# Substitutions in a minibinder against Pseudomonas lysozyme

The target was a lysozyme from Pseudomonas, and the starting design was a 65-residue minibinder. All structures and binding outcomes here are computational estimates, and none has been measured.

Target sequence: MTYTLSKHGLSAIKASEGCKLSAYQDSAGIWTIGYGTTGKVNGQSINRGMAIDEECAERLLRTSLLTFEKDVNRLVKFIGLTQNQYDALVSLIYNIGTTNFSQSTLLKELNKGNVLQAAEQFLAWCKLTDAKTRQKITSAGLLNRRRLERELFLL

Starting design: MDELKNEIMQMEFQILLAQIALEKMRENPGDERRQASLERRLRSLQEALPEAKEEYERAVREAAQ

A model of the two together, with the target as the first chain:
Amino acid sequence: MTYTLSKHGLSAIKASEGCKLSAYQDSAGIWTIGYGTTGKVNGQSINRGMAIDEECAERLLRTSLLTFEKDVNRLVKFIGLTQNQYDALVSLIYNIGTTNFSQSTLLKELNKGNVLQAAEQFLAWCKLTDAKTRQKITSAGLLNRRRLERELFLL
Amino acid sequence: MDELKNEIMQMEFQILLAQIALEKMRENPGDERRQASLERRLRSLQEALPEAKEEYERAVREAAQ
Repeated sequence: MTYTLSKHGLSAIKASEGCKLSAYQDSAGIWTIGYGTTGKVNGQSINRGMAIDEECAERLLRTSLLTFEKDVNRLVKFIGLTQNQYDALVSLIYNIGTTNFSQSTLLKELNKGNVLQAAEQFLAWCKLTDAKTRQKITSAGLLNRRRLERELFLL
Repeated sequence: MDELKNEIMQMEFQILLAQIALEKMRENPGDERRQASLERRLRSLQEALPEAKEEYERAVREAAQ
């Protein structure tokens, strides 16, 4: 079954990423705009003073999501996948990346048809590296996002 | 500030989840009391969200000064 991201799925990702309509530098100094867009907007490098509207920010997000949508359609072999499940997976893969997703227990369980076990594996993706201690710690924000994505997956 | 941002994310996502659940209930009518409860929750979240967003934006403006 081949899917495209629904309006609900896009809304979930927008809620999770947040939006800034004026260009800013992220923690690494990279010029960023919209829902986390980097690089160029309409052929122009993102820089100080650039501003876009919400419609543009959403278009840029949809473009960046195309690769992840294709990756979910390619990697998931489970025939019974629903639109809500697809949307939740795209939200996850956008956040954790295709390599992590492709190697995940979540994907392995889903491809075996173990839907409930796959759903629980969303919670595994809740760690980030603490800059001070350089140890992986649970991020409350990531854990909350994973729980909400799991709820979407199970609807 | 990070706490407020996370709260807004949760509210927006919970609104979405409630909308999806209500769509499914309309397709498969059943428990009217559960549907009404979910509609009240959705309205409550929608009412709270603008206040949370304004609080966050105020905090961002103050930090920029």

The binder lay with its first helix across a mostly helical surface formed by segments near both ends of the target chain. Binder M9 rested against target N144, R145 and L148, binder Q10 against target N144 and L148, and binder E12 against target A15. In the middle, binder F13 met target A12, L148, E149 and L152, flanked by binder L16 on target H8, S11 and A12 and binder L17 on target E151 and L152. Further along, binder I20 touched target H8 and L155, while binder E23 and K24 hydrogen-bonded to target H8 and the L155 backbone, respectively.

Each mutant was compared with the parent sequence, meaning the best design at that point. All substitutions were in the binder.

## 1. L16F

Against the target, the L16F form was predicted to perform far worse than the parent sequence. Leucine had fitted against target H8, S11 and A12, whereas the mutant could not be placed with confidence. A rigid ring was probably too bulky so close to the target helix.

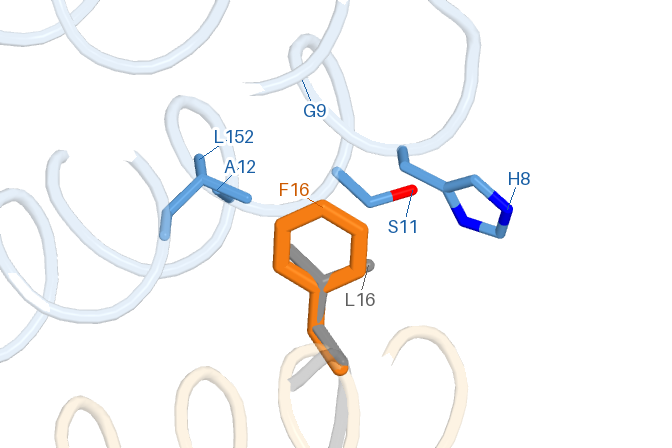
L16F near target H8, G9, S11, A12 and L152, with the old side chain in gray, the new one in orange and target residues in blue. Only one of the repeated predictions is pictured each time, with dashes for its possible hydrogen bonds; the discussion ignores those that don't recur across predictions.

## 2. L16G

L16G gave a far worse predicted binder. No reliable binding arrangement emerged once the side chain covering target H8, S11 and A12 was gone. Glycine offers almost no packing surface and tends to destabilize helices, and either effect could have contributed.

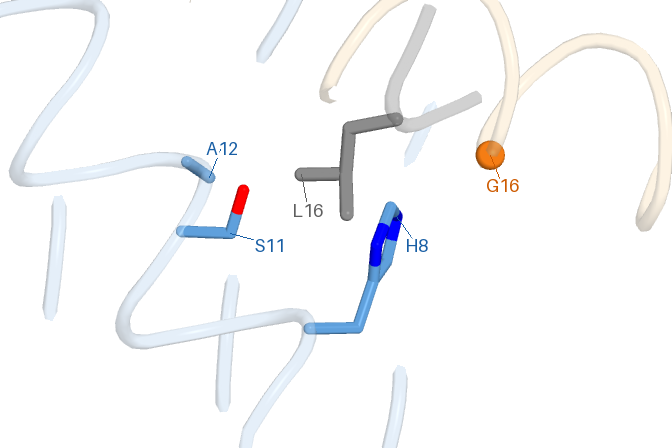
L16G beside target H8, S11 and A12.

## 3. L16F and E23P

In the L16F/E23P mutant, modelled recognition of the target was far poorer than in the parent sequence. Binder F16 reached only target H8, and P23 lost the glutamate's hydrogen bond to that histidine. The binder shifted, bringing its N6 to target G18 and C19 and its M9 to target K14, while its Q10 left target N144. Proline may have distorted the helix, although L16F alone had already been damaging.

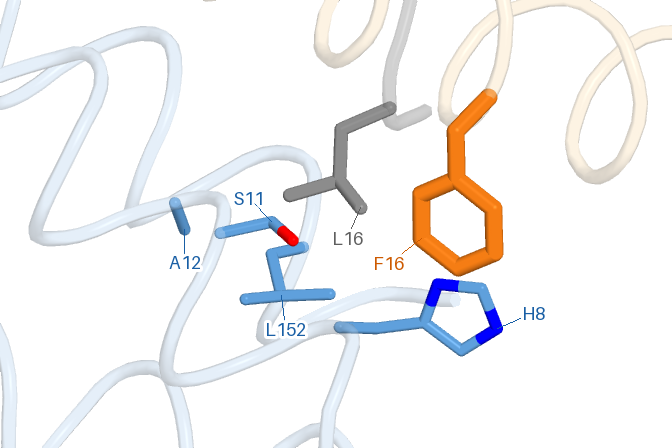
L16F in the double mutant, with target H8, S11, A12 and L152.

## 4. Q14F and I20N

The Q14F/I20N form was computed to perform far worse than the parent sequence, and its position on the target was uncertain. Binder Q14 had only grazed target L148, while I20 had lain against target H8 and L155. Putting a polar amide in that packing role seemed the likelier cause, but neither substitution was tested alone.

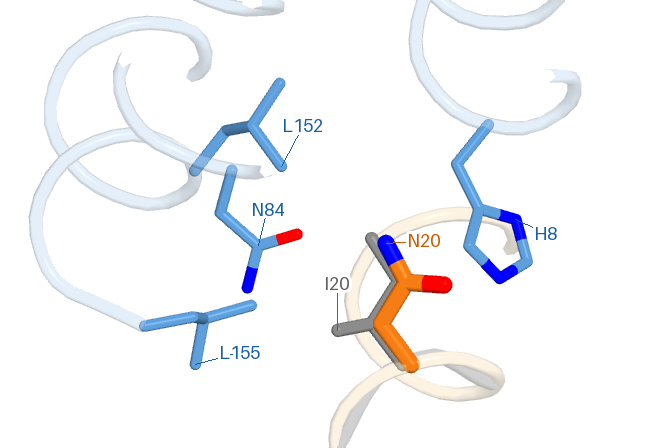
I20N laid onto the earlier design's pose, near target H8, N84, L152 and L155.

## 5. M9E

M9E produced a much worse binder in the prediction. Methionine had stretched along target N144, R145 and L148, whereas glutamate settled on target A15, which binder E12 no longer touched. Despite the nearby target arginine, this patch appeared to prefer a nonpolar chain to a carboxylate, which is costly to remove from water.

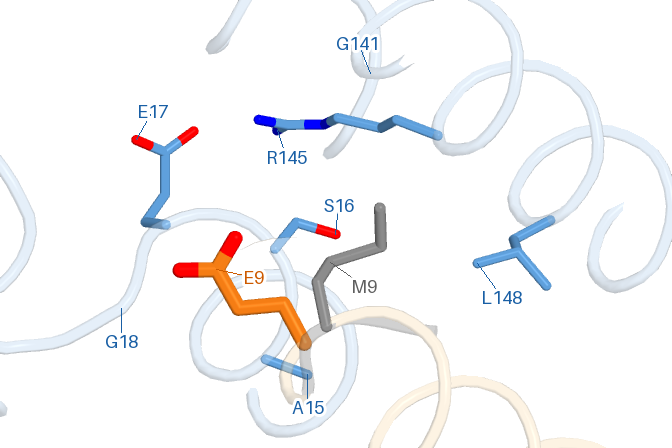
M9E among target A15, S16, E17, G18, G141, R145 and L148.

## 6. E12R

With E12R, predicted recognition was about equal to that of the parent sequence, which was retained. Arginine leaned on target A15 just as glutamate had. The contact probably relied on the methylene groups both residues share, with the terminal charge mattering little.

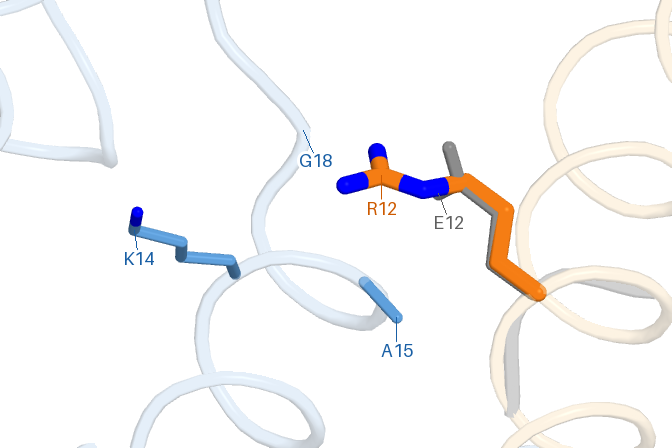
E12R near target K14, A15 and G18.

## 7. E54K

The E54K form was predicted to perform on a par with the parent sequence and was not kept. Position 54 lay on the binder's second helix, where neither residue made lasting contact with the target, which probably explained the indifference to charge reversal.

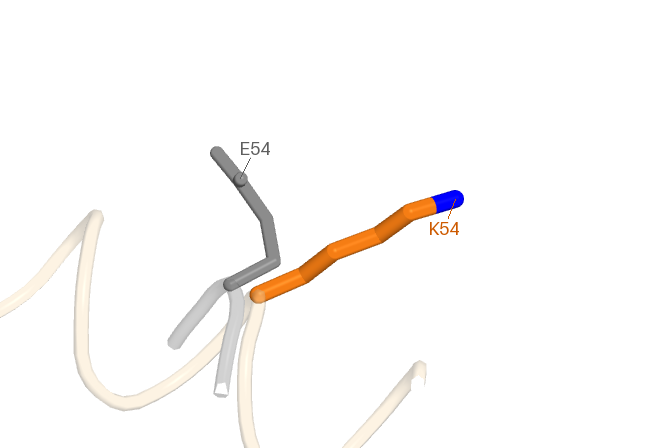
E54K, with no target residue close enough to be drawn.

## 8. E12D and L17N

E12D with L17N made a far worse predicted binder. Binder E12 had touched target A15, and L17 had covered target E151 and L152, but the mutant yielded no dependable complex. Losing leucine's hydrophobic surface was a plausible cause, though the shorter aspartate may have contributed, and both new residues favor helices less.

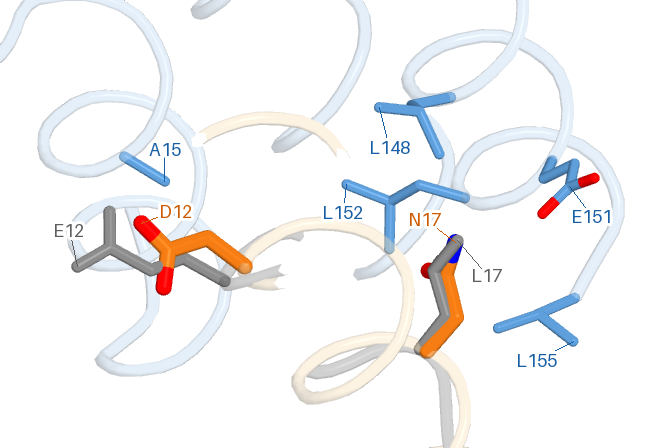
L17N and E12D laid onto the earlier design's pose, with target A15, L148, E151, L152 and L155.

## 9. N6S

In the N6S mutant, computed recognition roughly matched that of the parent sequence, which stayed in place. Asparagine had brushed target G141 and N144, and serine made no persistent contact. Binder M9 traded target L148 for E17, binder L17 picked up target L148, and binder E12 left target A15. These rearrangements apparently balanced out.

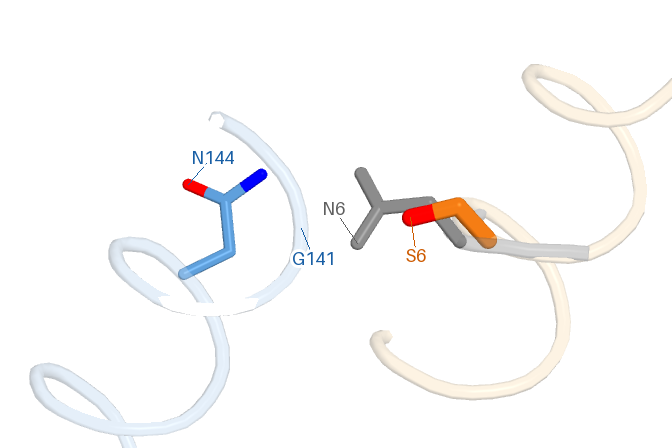
N6S near target G141 and N144.

## 10. F13M and E23Y

Against the target, the F13M/E23Y form was expected to perform far worse than the parent sequence. It removed both the ring lying on target A12, L148, E149 and L152 and the carboxylate bonded to target H8, and no trustworthy placement remained. Either loss could have been responsible.

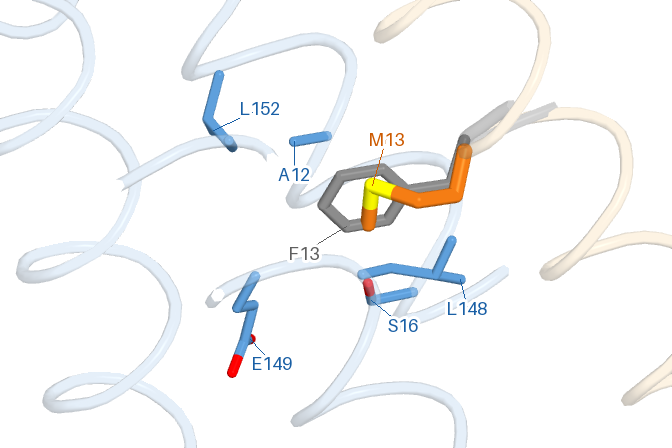
F13M laid onto the earlier design's pose, among target A12, S16, L148, E149 and L152.

## 11. F13W

F13W gave a better predicted binder and became the parent sequence. Tryptophan preserved the packing on target A12, L148, E149 and L152 and added a hydrogen bond to target S16. The indole's broader face and NH donor seemed to suit this partly polar site, outweighing the contacts lost between binder M9 and target L148 and between binder L16 and target S11.

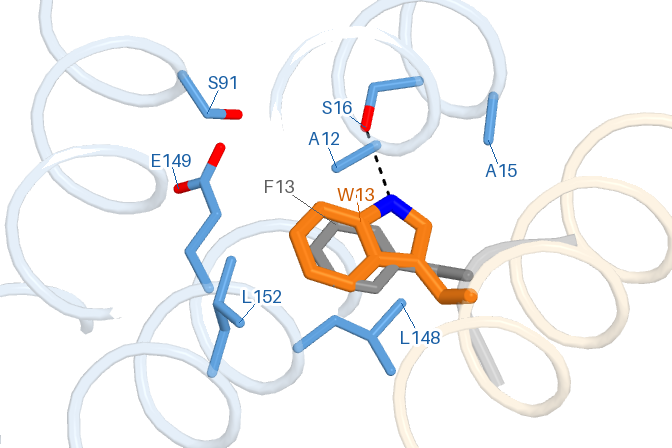
F13W among target A12, A15, S16, S91, L148, E149 and L152.

## 12. M9V and I20V

In the M9V/I20V mutant, modelled recognition was about equal to that of the new parent sequence, and neither substitution was kept. Binder M9 had lain on target S16, N144 and R145, whereas V9 scarcely reached target A15. Binder V20 held target H8 and L155 and added L152, and binder Q19 came to touch target H8. Either smaller nonpolar residues were tolerated at both sites, or gains at one offset losses at the other.

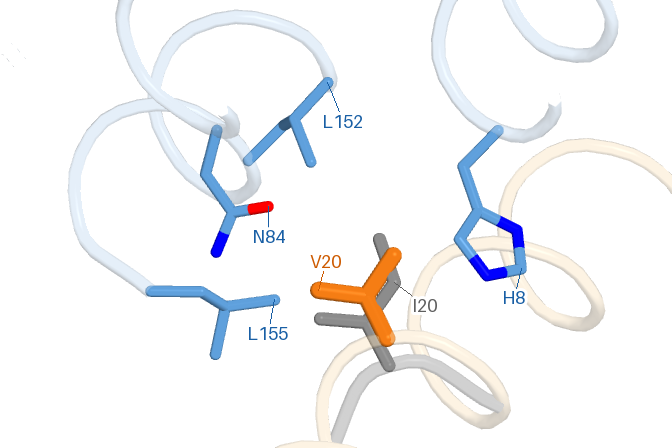
I20V beside target H8, N84, L152 and L155.

## 13. M9H

The M9H form was predicted to perform far worse than the parent sequence. Histidine gave up target S16, N144 and R145 for a glancing contact with A15, although binder L16 regained target S11. Since valine had lost the same packing in a mutant that held level, the ring's polarity or shape was perhaps the greater problem.

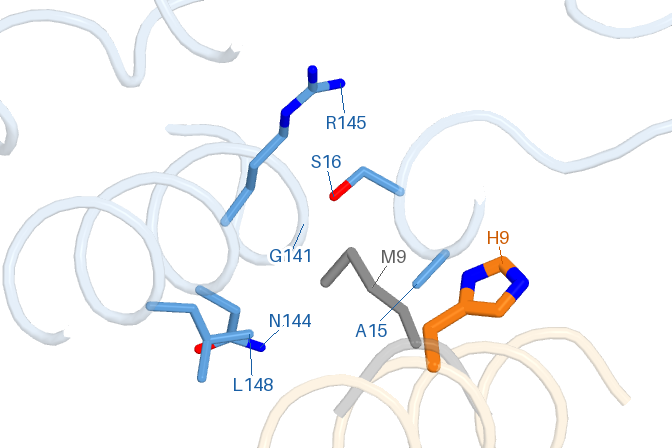
M9H near target A15, S16, G141, N144, R145 and L148.

## 14. L17F and I20F

L17F with I20F yielded a far worse computed binder. Both positions kept their partners, with binder F17 adding target L155 and binder F20 adding target N84 and L152. Binder M9 also regained target L148, but binder K24 lost its hydrogen bond to the target L155 backbone. The rings may have crowded the target's C-terminus, touching more of it while fitting less well.

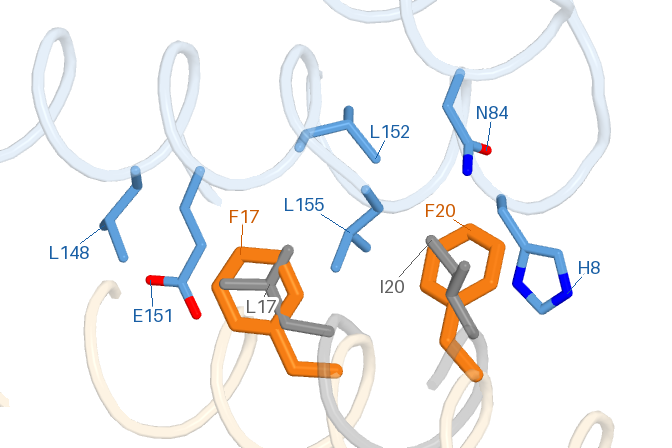
L17F and I20F with target H8, N84, L148, E151, L152 and L155.

## 15. E12D and K24R

In the E12D/K24R mutant, predicted recognition was poorer than in the parent sequence. Binder D12 still touched target A15, and R24 still hydrogen-bonded to the target L155 backbone. Both charges were conserved, and the contacts did not explain the decline.

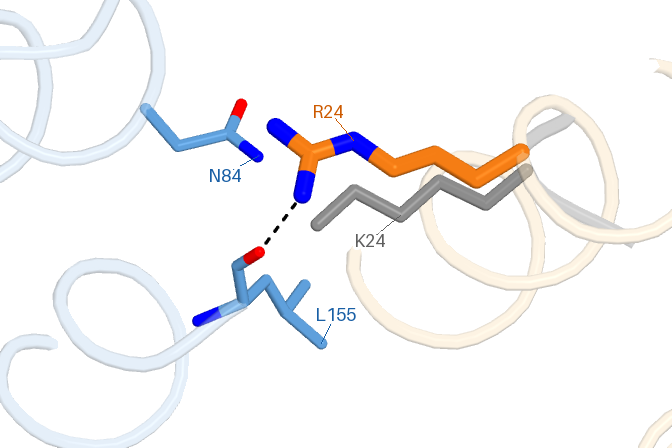
K24R near target N84 and L155.

## 16. N6S and M9Q

The N6S/M9Q form was modelled as performing worse than the parent sequence. In the parent, binder N6 had hydrogen-bonded to target N144. Serine did not, although binder Q10 took up a bond to that residue. Binder Q9 exchanged methionine's packing for contact with target A15 and a hydrogen bond to the target S16 backbone. A polar residue at position 9 was again the suspect, but N6S had been neutral only in an earlier parent.

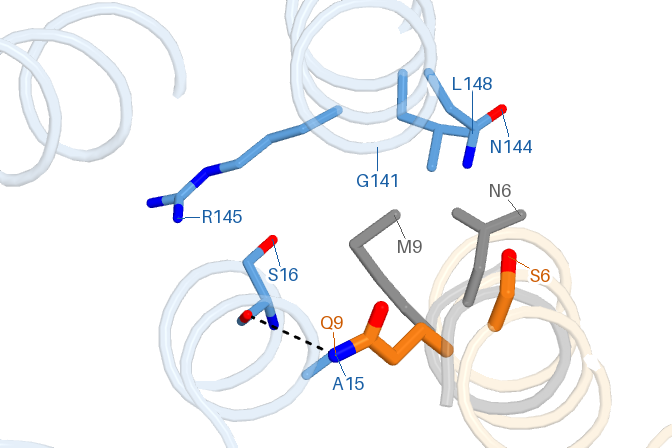
M9Q and N6S with target A15, S16, G141, N144, R145 and L148.

## 17. Q10E and L16I

Q10E with L16I made a better predicted binder, and both were carried into the parent sequence. Where binder Q10 had only skimmed target N144 and L148, E10 hydrogen-bonded to the former and rested on the latter. Binder I16 kept target H8 and A12 and recovered S11. A carboxylate readily accepts a hydrogen bond from an amide, and isoleucine reshapes leucine's bulk without enlarging it, so either or both could have helped.

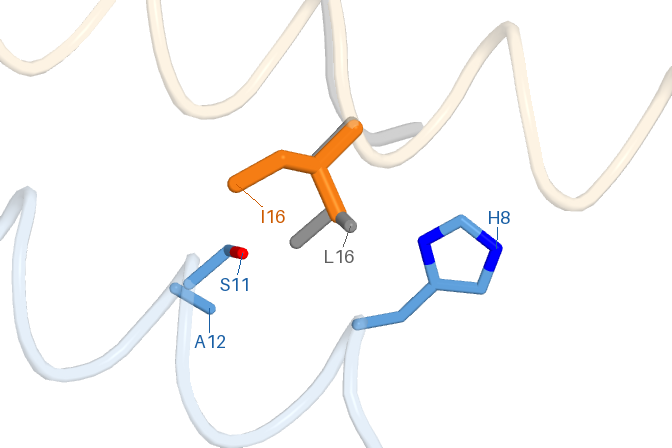
L16I against target H8, S11 and A12.

## 18. E12F and K24D

In the E12F/K24D mutant, computed recognition was poorer than in the parent sequence. Binder F12 stayed on target A15, but D24 lost lysine's hydrogen bond to target L155. Binder W13 also lost a bond it had made to the target A12 backbone, while binder Q19 gained contact with target H8. Aspartate's short reach and lack of a donor offered one explanation, although the phenylalanine could not be ruled out.

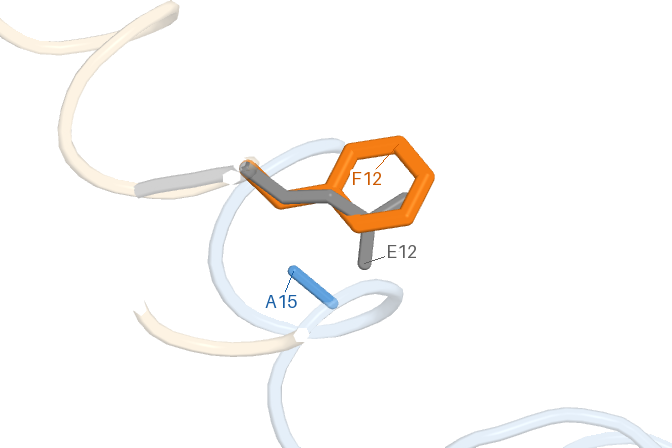
E12F beside target A15.

## The resulting design

The best design was mutant 17, carrying Q10E, F13W and L16I. It was predicted to bind far better than the starting design, and its interface was modelled with confidence.

Final sequence: MDELKNEIMEMEWQIILAQIALEKMRENPGDERRQASLERRLRSLQEALPEAKEEYERAVREAAQ

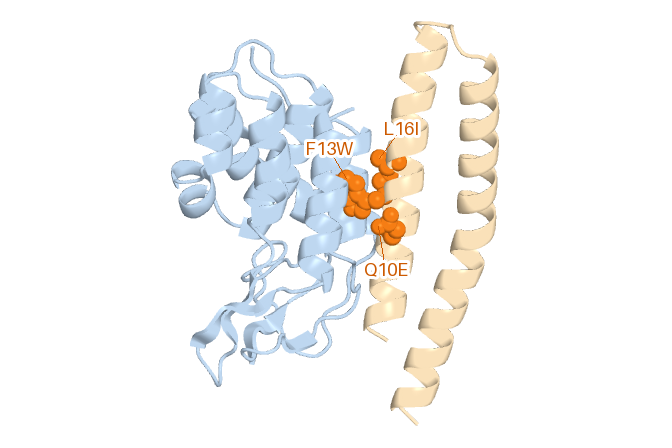
The whole final complex, with the target in pale blue, the binder in pale orange and the Q10E, F13W and L16I side chains as orange spheres.

## What this target wants from a binder

The predictions favored a helix centered on tryptophan at binder position 13, the only substitution that helped when tested alone. Its ring covered target A12, L148, E149 and L152, and the residue hydrogen-bonded to target S16 and the A12 backbone. Around it, they favored medium-sized aliphatic residues: isoleucine or leucine at 16 against target H8, S11 and A12, leucine at 17 on the target's C-terminal segment, and isoleucine, or possibly valine, at 20. Binder position 9 did best when nonpolar, with methionine along target S16, N144 and R145.

At the rim, the favored design placed binder E10, E23 and K24 in hydrogen bonds with target N144, H8 and the L155 backbone, respectively, though their individual worth was not isolated. Binder positions 12 and 54 tolerated charge reversal.

The predictions argued against phenylalanine or glycine at binder position 16 and polar or charged residues at 9. With less certainty, because the substitutions came in pairs, they also disfavored asparagine or phenylalanine at 17 and 20, losing the ring at 13, aspartate at 12, and the replacements tried for binder E23 and K24.